User: The target is a cupin from Alphaproteobacteria, and the binder is a nanobody, numbered sequentially along its chain.

Target: MCGAHNQDDTNLATGTLQVDDERVRITRYDFQPGQETGWHRHEYPYAVVPLVDGTLRIVDAQGEKLVPLSAGISYSRPAGVEHNVFNGGQAHMAFVEVEMKG

Starting nanobody: EVQLLESGGGEVQPGGSLRLSCAASGFTISDYFLSWYRQAPGKQREWVSTILPNGKTLYAESVKGRFTISRDNAKNTLYLQMSSLRAEDTAVYYCAASKYIRTDPSDFDYWGQGTLVTVKP

This is the structural model for those sequences.
């Protein structure tokens, strides 16, 4: 069940598209405490580059987990990841997501 | 041979304190991301705290202000000082080490065996 995008939903994180070309899609995400991406599936493998320290709360089919973020300490995930990502902390969260199209 | 060996668990009253230790052998902890996780009966393993190679510390919101992660590189040992303990802190506590930050417990390089912390009702 895919939810329709709702521009009045104040609980959604703000995605700012920075690059979308034949090689990569780069998006900055900004989350106030408790905000979420909404359920989504990643078409491409991707890297996450945190801009601040914080904690994500990630919900997927297997449950939920807390993921620490440290500014500038990046990680990657494979294509096909499907989840909802929440700011699990008390401060503003921001990271850049780099999707690698191949 | 690599080992992580936790100790310091036990029973404590609510509001009490415990200090957990995790002695490492077979590698030098100063170059690693060092983490504490915990697992309550019937629940998934949950991240608690991480100390980075440069000494920066990170905490889950549920433990901020009550738990302090630290390390002693000369003793090759990681610590978790727990205070203001609550019933929901009851769990087996595990230390873990990885050369890179990990989002999935299955991707960590090394895990300890766990030490039980029980906070009495």
């Amino acid at each position: 069940m895919c939810g329709a995008h709702n521009q009045d939903d104040t609980n959604l994180a703000t995605g700012t598209l920075q690059v979308d070309d034949e090689r990569v899609r780069i998006t900055r995400y900004d989350f106030q405490p408790g905000q979420e991406t909404g359920w989504h599936r990643h078409e491409y493998p991707y890297a996450v580059v945190p801009l601040v320290d914080g904690t994500l709360r990630i919900v997927d089919a297997q449950g939920e987990k807390l993921v620490p973020l440290s500014a500038g300490i990046s990680y990657s995930r494979p294509a096909g990841v499907e989840h909802n990502v929440f700011n699990g902390g008390q401060a503003h969260m921001a990271f850049v997501e780099v999707e690698m199209k191949g | 041979e690599v080992q992580l060996l936790e100790s310091g668990g036990g029973e404590v009253q609510p509001g009490g304190s415990l200090r957990l230790s995790c002695a490492a052998s077979g590698f030098t902890i100063s170059d690693y991301f060092l983490s504490w996780y915990r697992q309550a009966p019937g629940k998934q393993r949950e991240w608690v705290s991480t100390i980075l190679p440069n000494g920066k510390t990170l905490y889950a919101e549920s433990v901020k202000g009550r738990f302090t992660i630290s390390r002693d590189n000369a003793k090759n040992t990681l610590y978790l000082q727990m205070s203001s303990l609550r019933a929901e802190d009851t769990a087996v506590y595990y230390c873990a080490a990885s050369k890179y930050i990990r989002t999935d417990p299955s991707d960590f390089d090394y895990w300890g065996q766990g030490t039980l912390v029980t906070v009495k009702p």

Model: All structures and binding outcomes here are computer predictions, not measurements.

User: The first round makes the replacement F33N in the nanobody's CDR1. What happens?

Model: It is expected to reduce affinity sharply. The binder's Phe33 rests against the target's Ile73, whereas with asparagine no reliable binding arrangement emerges. A small polar amide probably cannot cover that hydrophobic side chain as an aromatic ring does. The starting design remains the incumbent, the best so far.

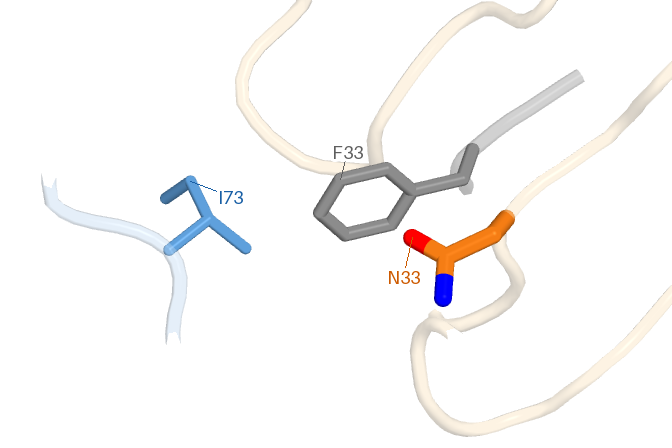
F33N beside the target's Ile73, with the old side chain in gray, the new one in orange and target residues in blue. These views use one predicted model apiece and draw its polar contacts as dashes; some don't hold up in repeat predictions, and the text doesn't count them.

User: What about K56L, in CDR2?

Model: This is also expected to reduce affinity greatly, so Lys56 stays. The lysine lies against the target's Asp53, forms a salt bridge with it and hydrogen-bonds to Ser70. The leucine variant cannot be placed with confidence, plausibly because a hydrocarbon offers these loop residues neither a charge nor a hydrogen-bond donor.

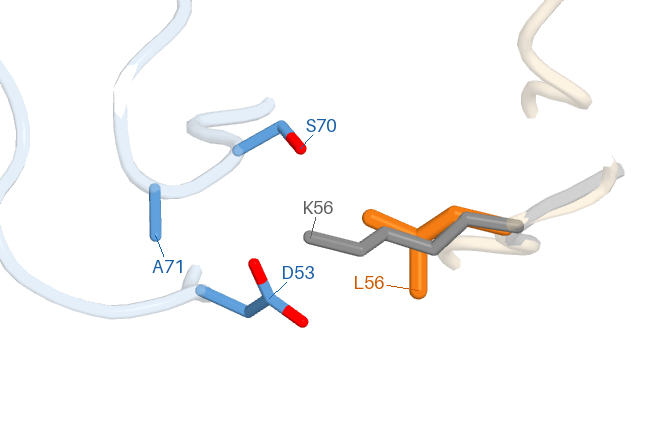
K56L overlaid on the earlier pose, with target residues Asp53, Ser70 and Ala71.

User: How does I101Y fare in CDR3?

Model: It is expected to enhance affinity, and this variant becomes the incumbent. Ile101 contacts only the target's Ile73. Tyrosine keeps that contact, extends to Pro68 and Tyr75, and hydrogen-bonds to the Pro68 backbone. Its broad ring and polar tip seem to outweigh a loss elsewhere, as the binder's Leu58 stops packing against the target's Asp53.

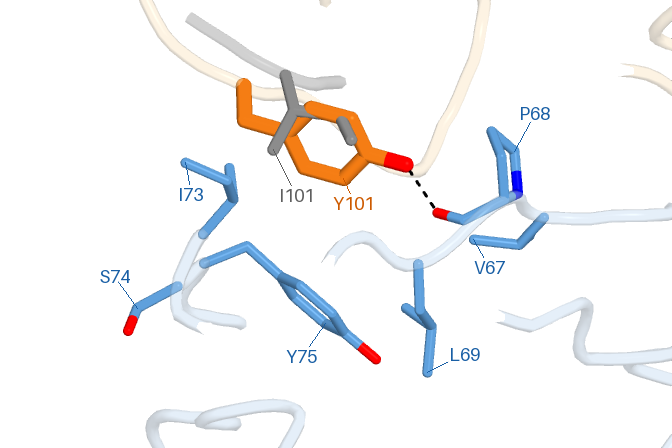
I101Y among target residues including Pro68, Ile73 and Tyr75.

User: With Tyr101 in place, what does L58W do in CDR2?

Model: A large reduction in affinity is expected, and the incumbent stands. Leu58 only grazes the target's Pro68, Leu69 and Ser70, yet tryptophan leaves the complex without a dependable pose. The bulky indole may not fit there.

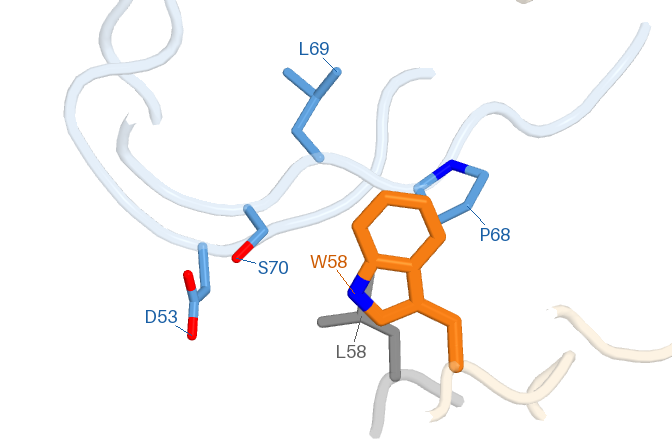
L58W near the target's Asp53, Pro68, Leu69 and Ser70.

User: And T50F, also in CDR2?

Model: That replacement is expected to reduce affinity, so Thr50 is kept. Threonine hardly reaches the target's Pro68, while phenylalanine packs against it. The contacts do not explain the decline, but they show that added packing need not help.

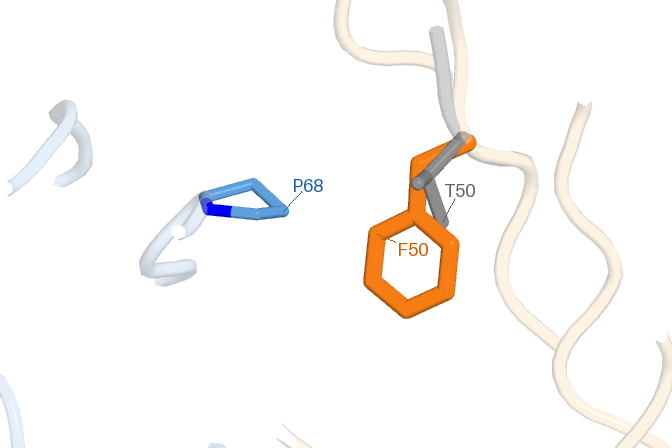
T50F next to the target's Pro68.

User: What comes of D104P, in CDR3?

Model: Proline is expected to reduce affinity severely and is not carried forward. Asp104 makes a salt bridge with Arg77 on a target strand, and the variant has no trustworthy placement. The lost charge may be responsible, though proline could also distort the loop by restricting its backbone.

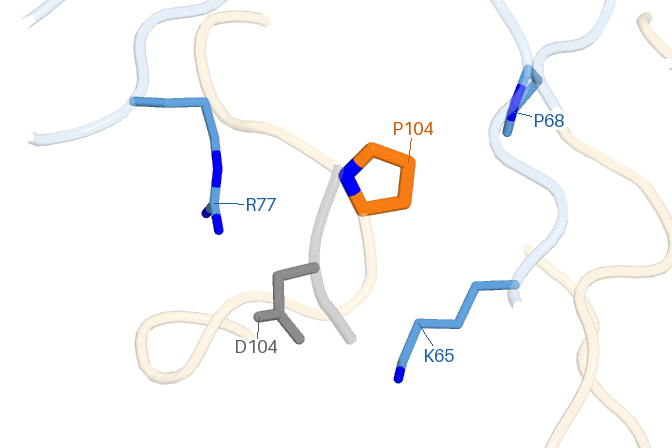
D104P overlaid on the earlier pose, with target residues Lys65, Pro68 and Arg77.

User: This round tries L58E. What is the result?

Model: It is expected to reduce affinity steeply, leaving the incumbent unchanged. Leucine's faint contacts with the target's Pro68, Leu69 and Ser70 give way to an uncertain pose. Glutamate might be repelled by the target's nearby Asp53, or be costly to shield from water.

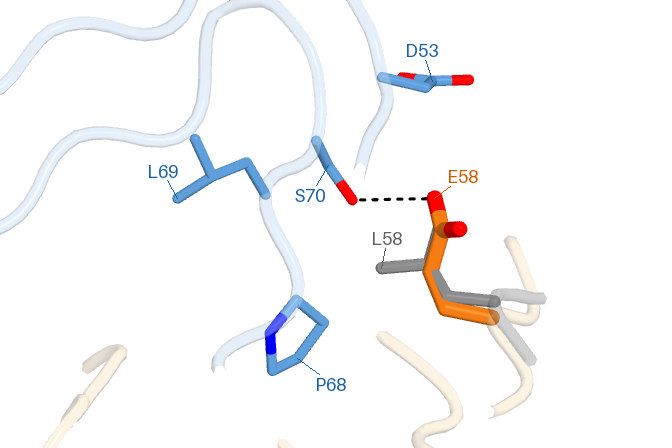
L58E with the target's Asp53, Pro68, Leu69 and Ser70.

User: How about D107Q, in CDR3?

Model: Reduced affinity is expected, so Asp107 stays. Both side chains only brush the target's Arg77, so direct contact says little. Glutamine does remove a negative charge, which could weaken a longer-range attraction to that arginine.

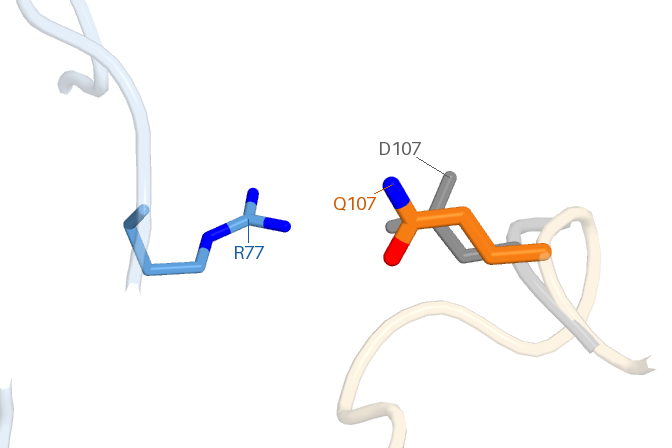
D107Q beside the target's Arg77.

User: What does Y101L do?

Model: It is expected to reduce affinity, and the incumbent keeps Tyr101. Leucine still meets the target's Ile73 but gives up the packing with Pro68 and Tyr75, along with the backbone hydrogen bond. Its contacts resemble those of the original isoleucine, suggesting that hydrophobic contact with Ile73 alone underuses this position.

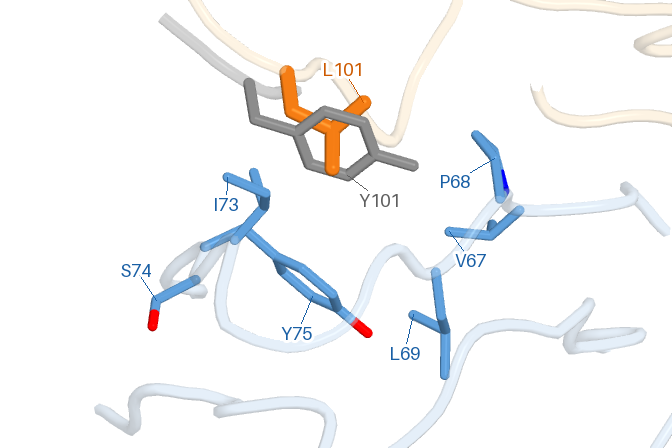
Y101L with target residues including Pro68, Ile73 and Tyr75.

User: And T103R, further along CDR3?

Model: Arginine is expected to reduce affinity drastically and is set aside. Thr103 sits against the target's Val67 and Tyr75, but the variant finds no convincing pose. A long, positive side chain is probably unwelcome near the target's Lys65 and Arg77.

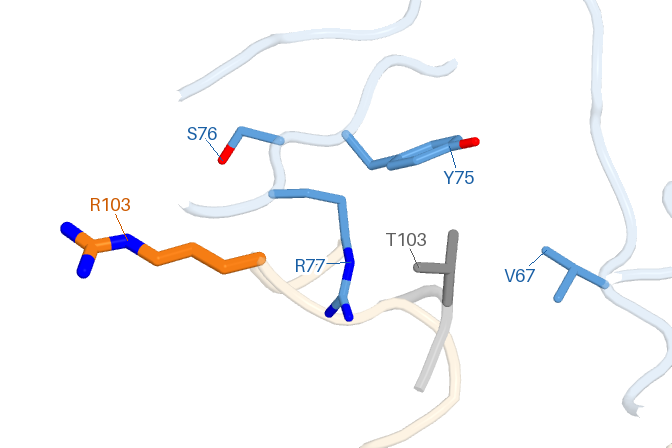
T103R overlaid on the earlier pose, with target residues Val67, Tyr75, Ser76 and Arg77.

User: What happens with L58V?

Model: It is expected to reduce affinity greatly, so Leu58 is retained. Valine still skims the target's Pro68 and Ser70, losing only a marginal contact with Leu69, which hardly accounts for so large an effect. Since larger, charged and smaller replacements all fare badly, leucine's particular shape may matter, perhaps in supporting CDR2.

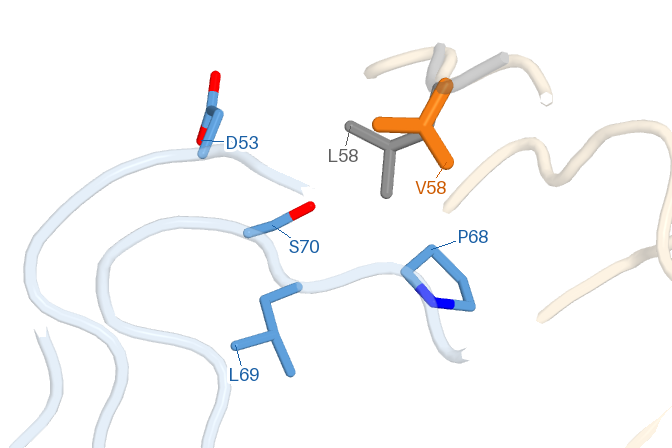
L58V near the target's Asp53, Pro68, Leu69 and Ser70.

User: How does T103E compare with the incumbent?

Model: It is expected to enhance affinity and is carried forward alongside Tyr101. Glutamate preserves threonine's packing against the target's Val67 and Tyr75, adds packing with Ile58 and Arg77, and forms salt bridges with Lys65 and Arg77. Given the opposite result for arginine, the likely explanation is that a negative charge complements these basic strand residues.

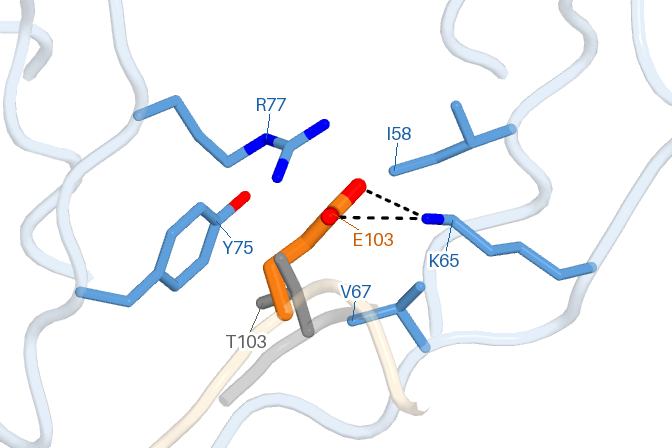
T103E among the target's Ile58, Lys65, Val67, Tyr75 and Arg77.

User: With Glu103 present, what does Y101N do?

Model: Enhanced affinity is expected, making this variant the incumbent. Asparagine gives up tyrosine's contacts with the target's Pro68 and Tyr75, stays against Ile73, and hydrogen-bonds to the backbone of Ser74 instead of Pro68. A well-placed bond to the target's backbone may count for more here than side-chain size.

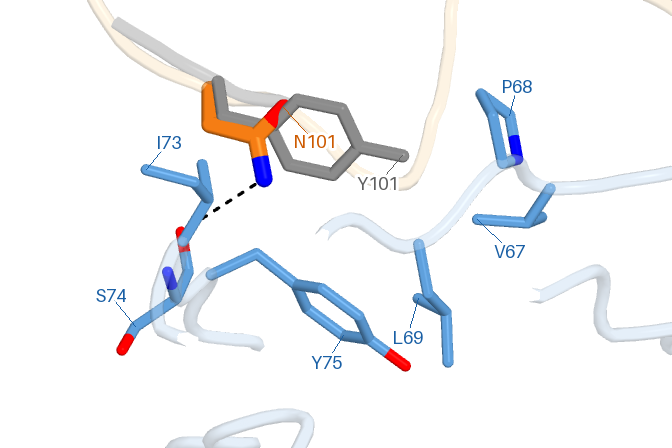
Y101N with target residues including Pro68, Ile73, Ser74 and Tyr75.

User: This round applies K56L to the current incumbent. How does it fare?

Model: Once again it is expected to reduce affinity sharply, and lysine stays. Lys56 still pairs with the target's Asp53 and hydrogen-bonds to Ser70, while the leucine variant has no reliable pose. The CDR3 changes apparently cannot substitute for these polar links.

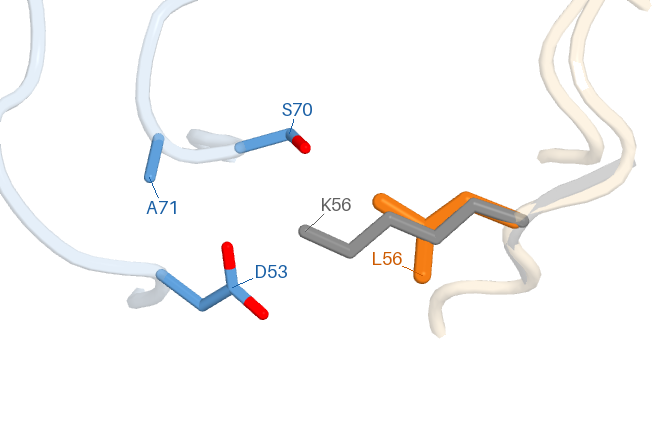
K56L overlaid on the incumbent's pose, beside the target's Asp53, Ser70 and Ala71.

User: What about N101D?

Model: A large reduction in affinity is expected, so the incumbent holds. Asn101 contacts the target's Ile73 and bonds to the Ser74 backbone, but with aspartate the binding arrangement is uncertain. Although similar in shape, aspartate is charged and lacks the amide's hydrogen-bond donor, and either difference could be the cause.

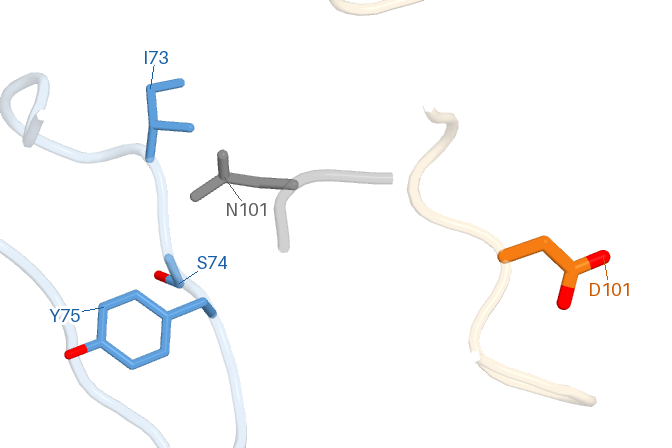
N101D overlaid on the earlier pose, with target residues Ile73, Ser74 and Tyr75.

User: And N101V?

Model: Valine is expected to reduce affinity, so Asn101 remains. It leans on the target's Tyr75 in place of Ile73 and loses the hydrogen bond to Ser74. Elsewhere, the binder's Glu103 gains packing with the target's Lys65 and a hydrogen bond to Tyr75, while the binder's Asp104 loses its salt bridge to Arg77. The lost interactions seem to outweigh the new ones.

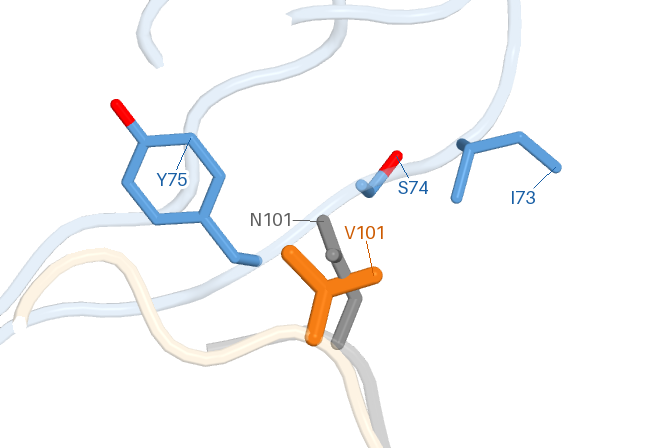
N101V beside the target's Ile73, Ser74 and Tyr75.

User: Which design ranks highest overall, and what does this target want from a binder?

Model: The best design differs from the start by I101N and T103E, which together are expected to enhance affinity greatly. Its interface is predicted with confidence.

Final nanobody: EVQLLESGGGEVQPGGSLRLSCAASGFTISDYFLSWYRQAPGKQREWVSTILPNGKTLYAESVKGRFTISRDNAKNTLYLQMSSLRAEDTAVYYCAASKYNREDPSDFDYWGQGTLVTVKP

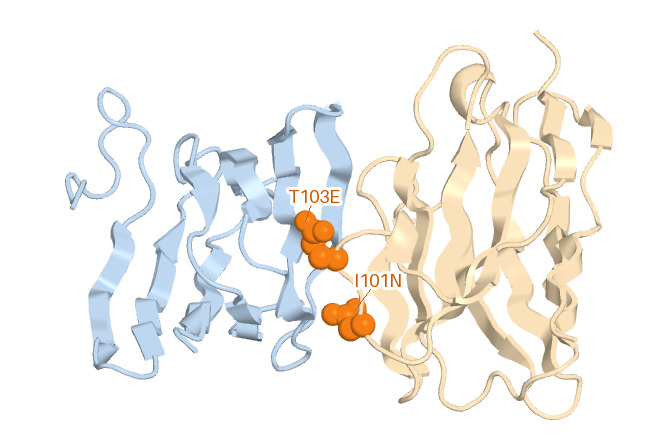
The whole final complex, with the target in pale blue, the binder in pale orange and side chains that differ from the start as orange spheres.

The predictions favor matching the target's charges in two places. Its Lys65 and Arg77 call for acidic CDR3 residues: Glu103 forms salt bridges with both, and in the final complex Asp104 and Asp107 also pair with Arg77. The target's Asp53 and Ser70 call for a positive hydrogen-bond donor, supplied by the binder's Lys56.

Around the target's Ile73, the predictions favor hydrophobic cover from the binder's Phe33, with Leu52 also in contact. Binder position 101 does best with a neutral side chain that hydrogen-bonds to the target's backbone, asparagine ranking above tyrosine. In the framework, Trp47 rests on the target's Pro68 and Gln44 bonds to its Gln62 backbone, though no round tests either.

The predictions argue against removing the binder's charges at 56, 104 or 107, and against asparagine at 33, phenylalanine at 50, arginine at 103, and aspartate or an aliphatic side chain at 101. They also favor keeping Leu58, however lightly it touches the target.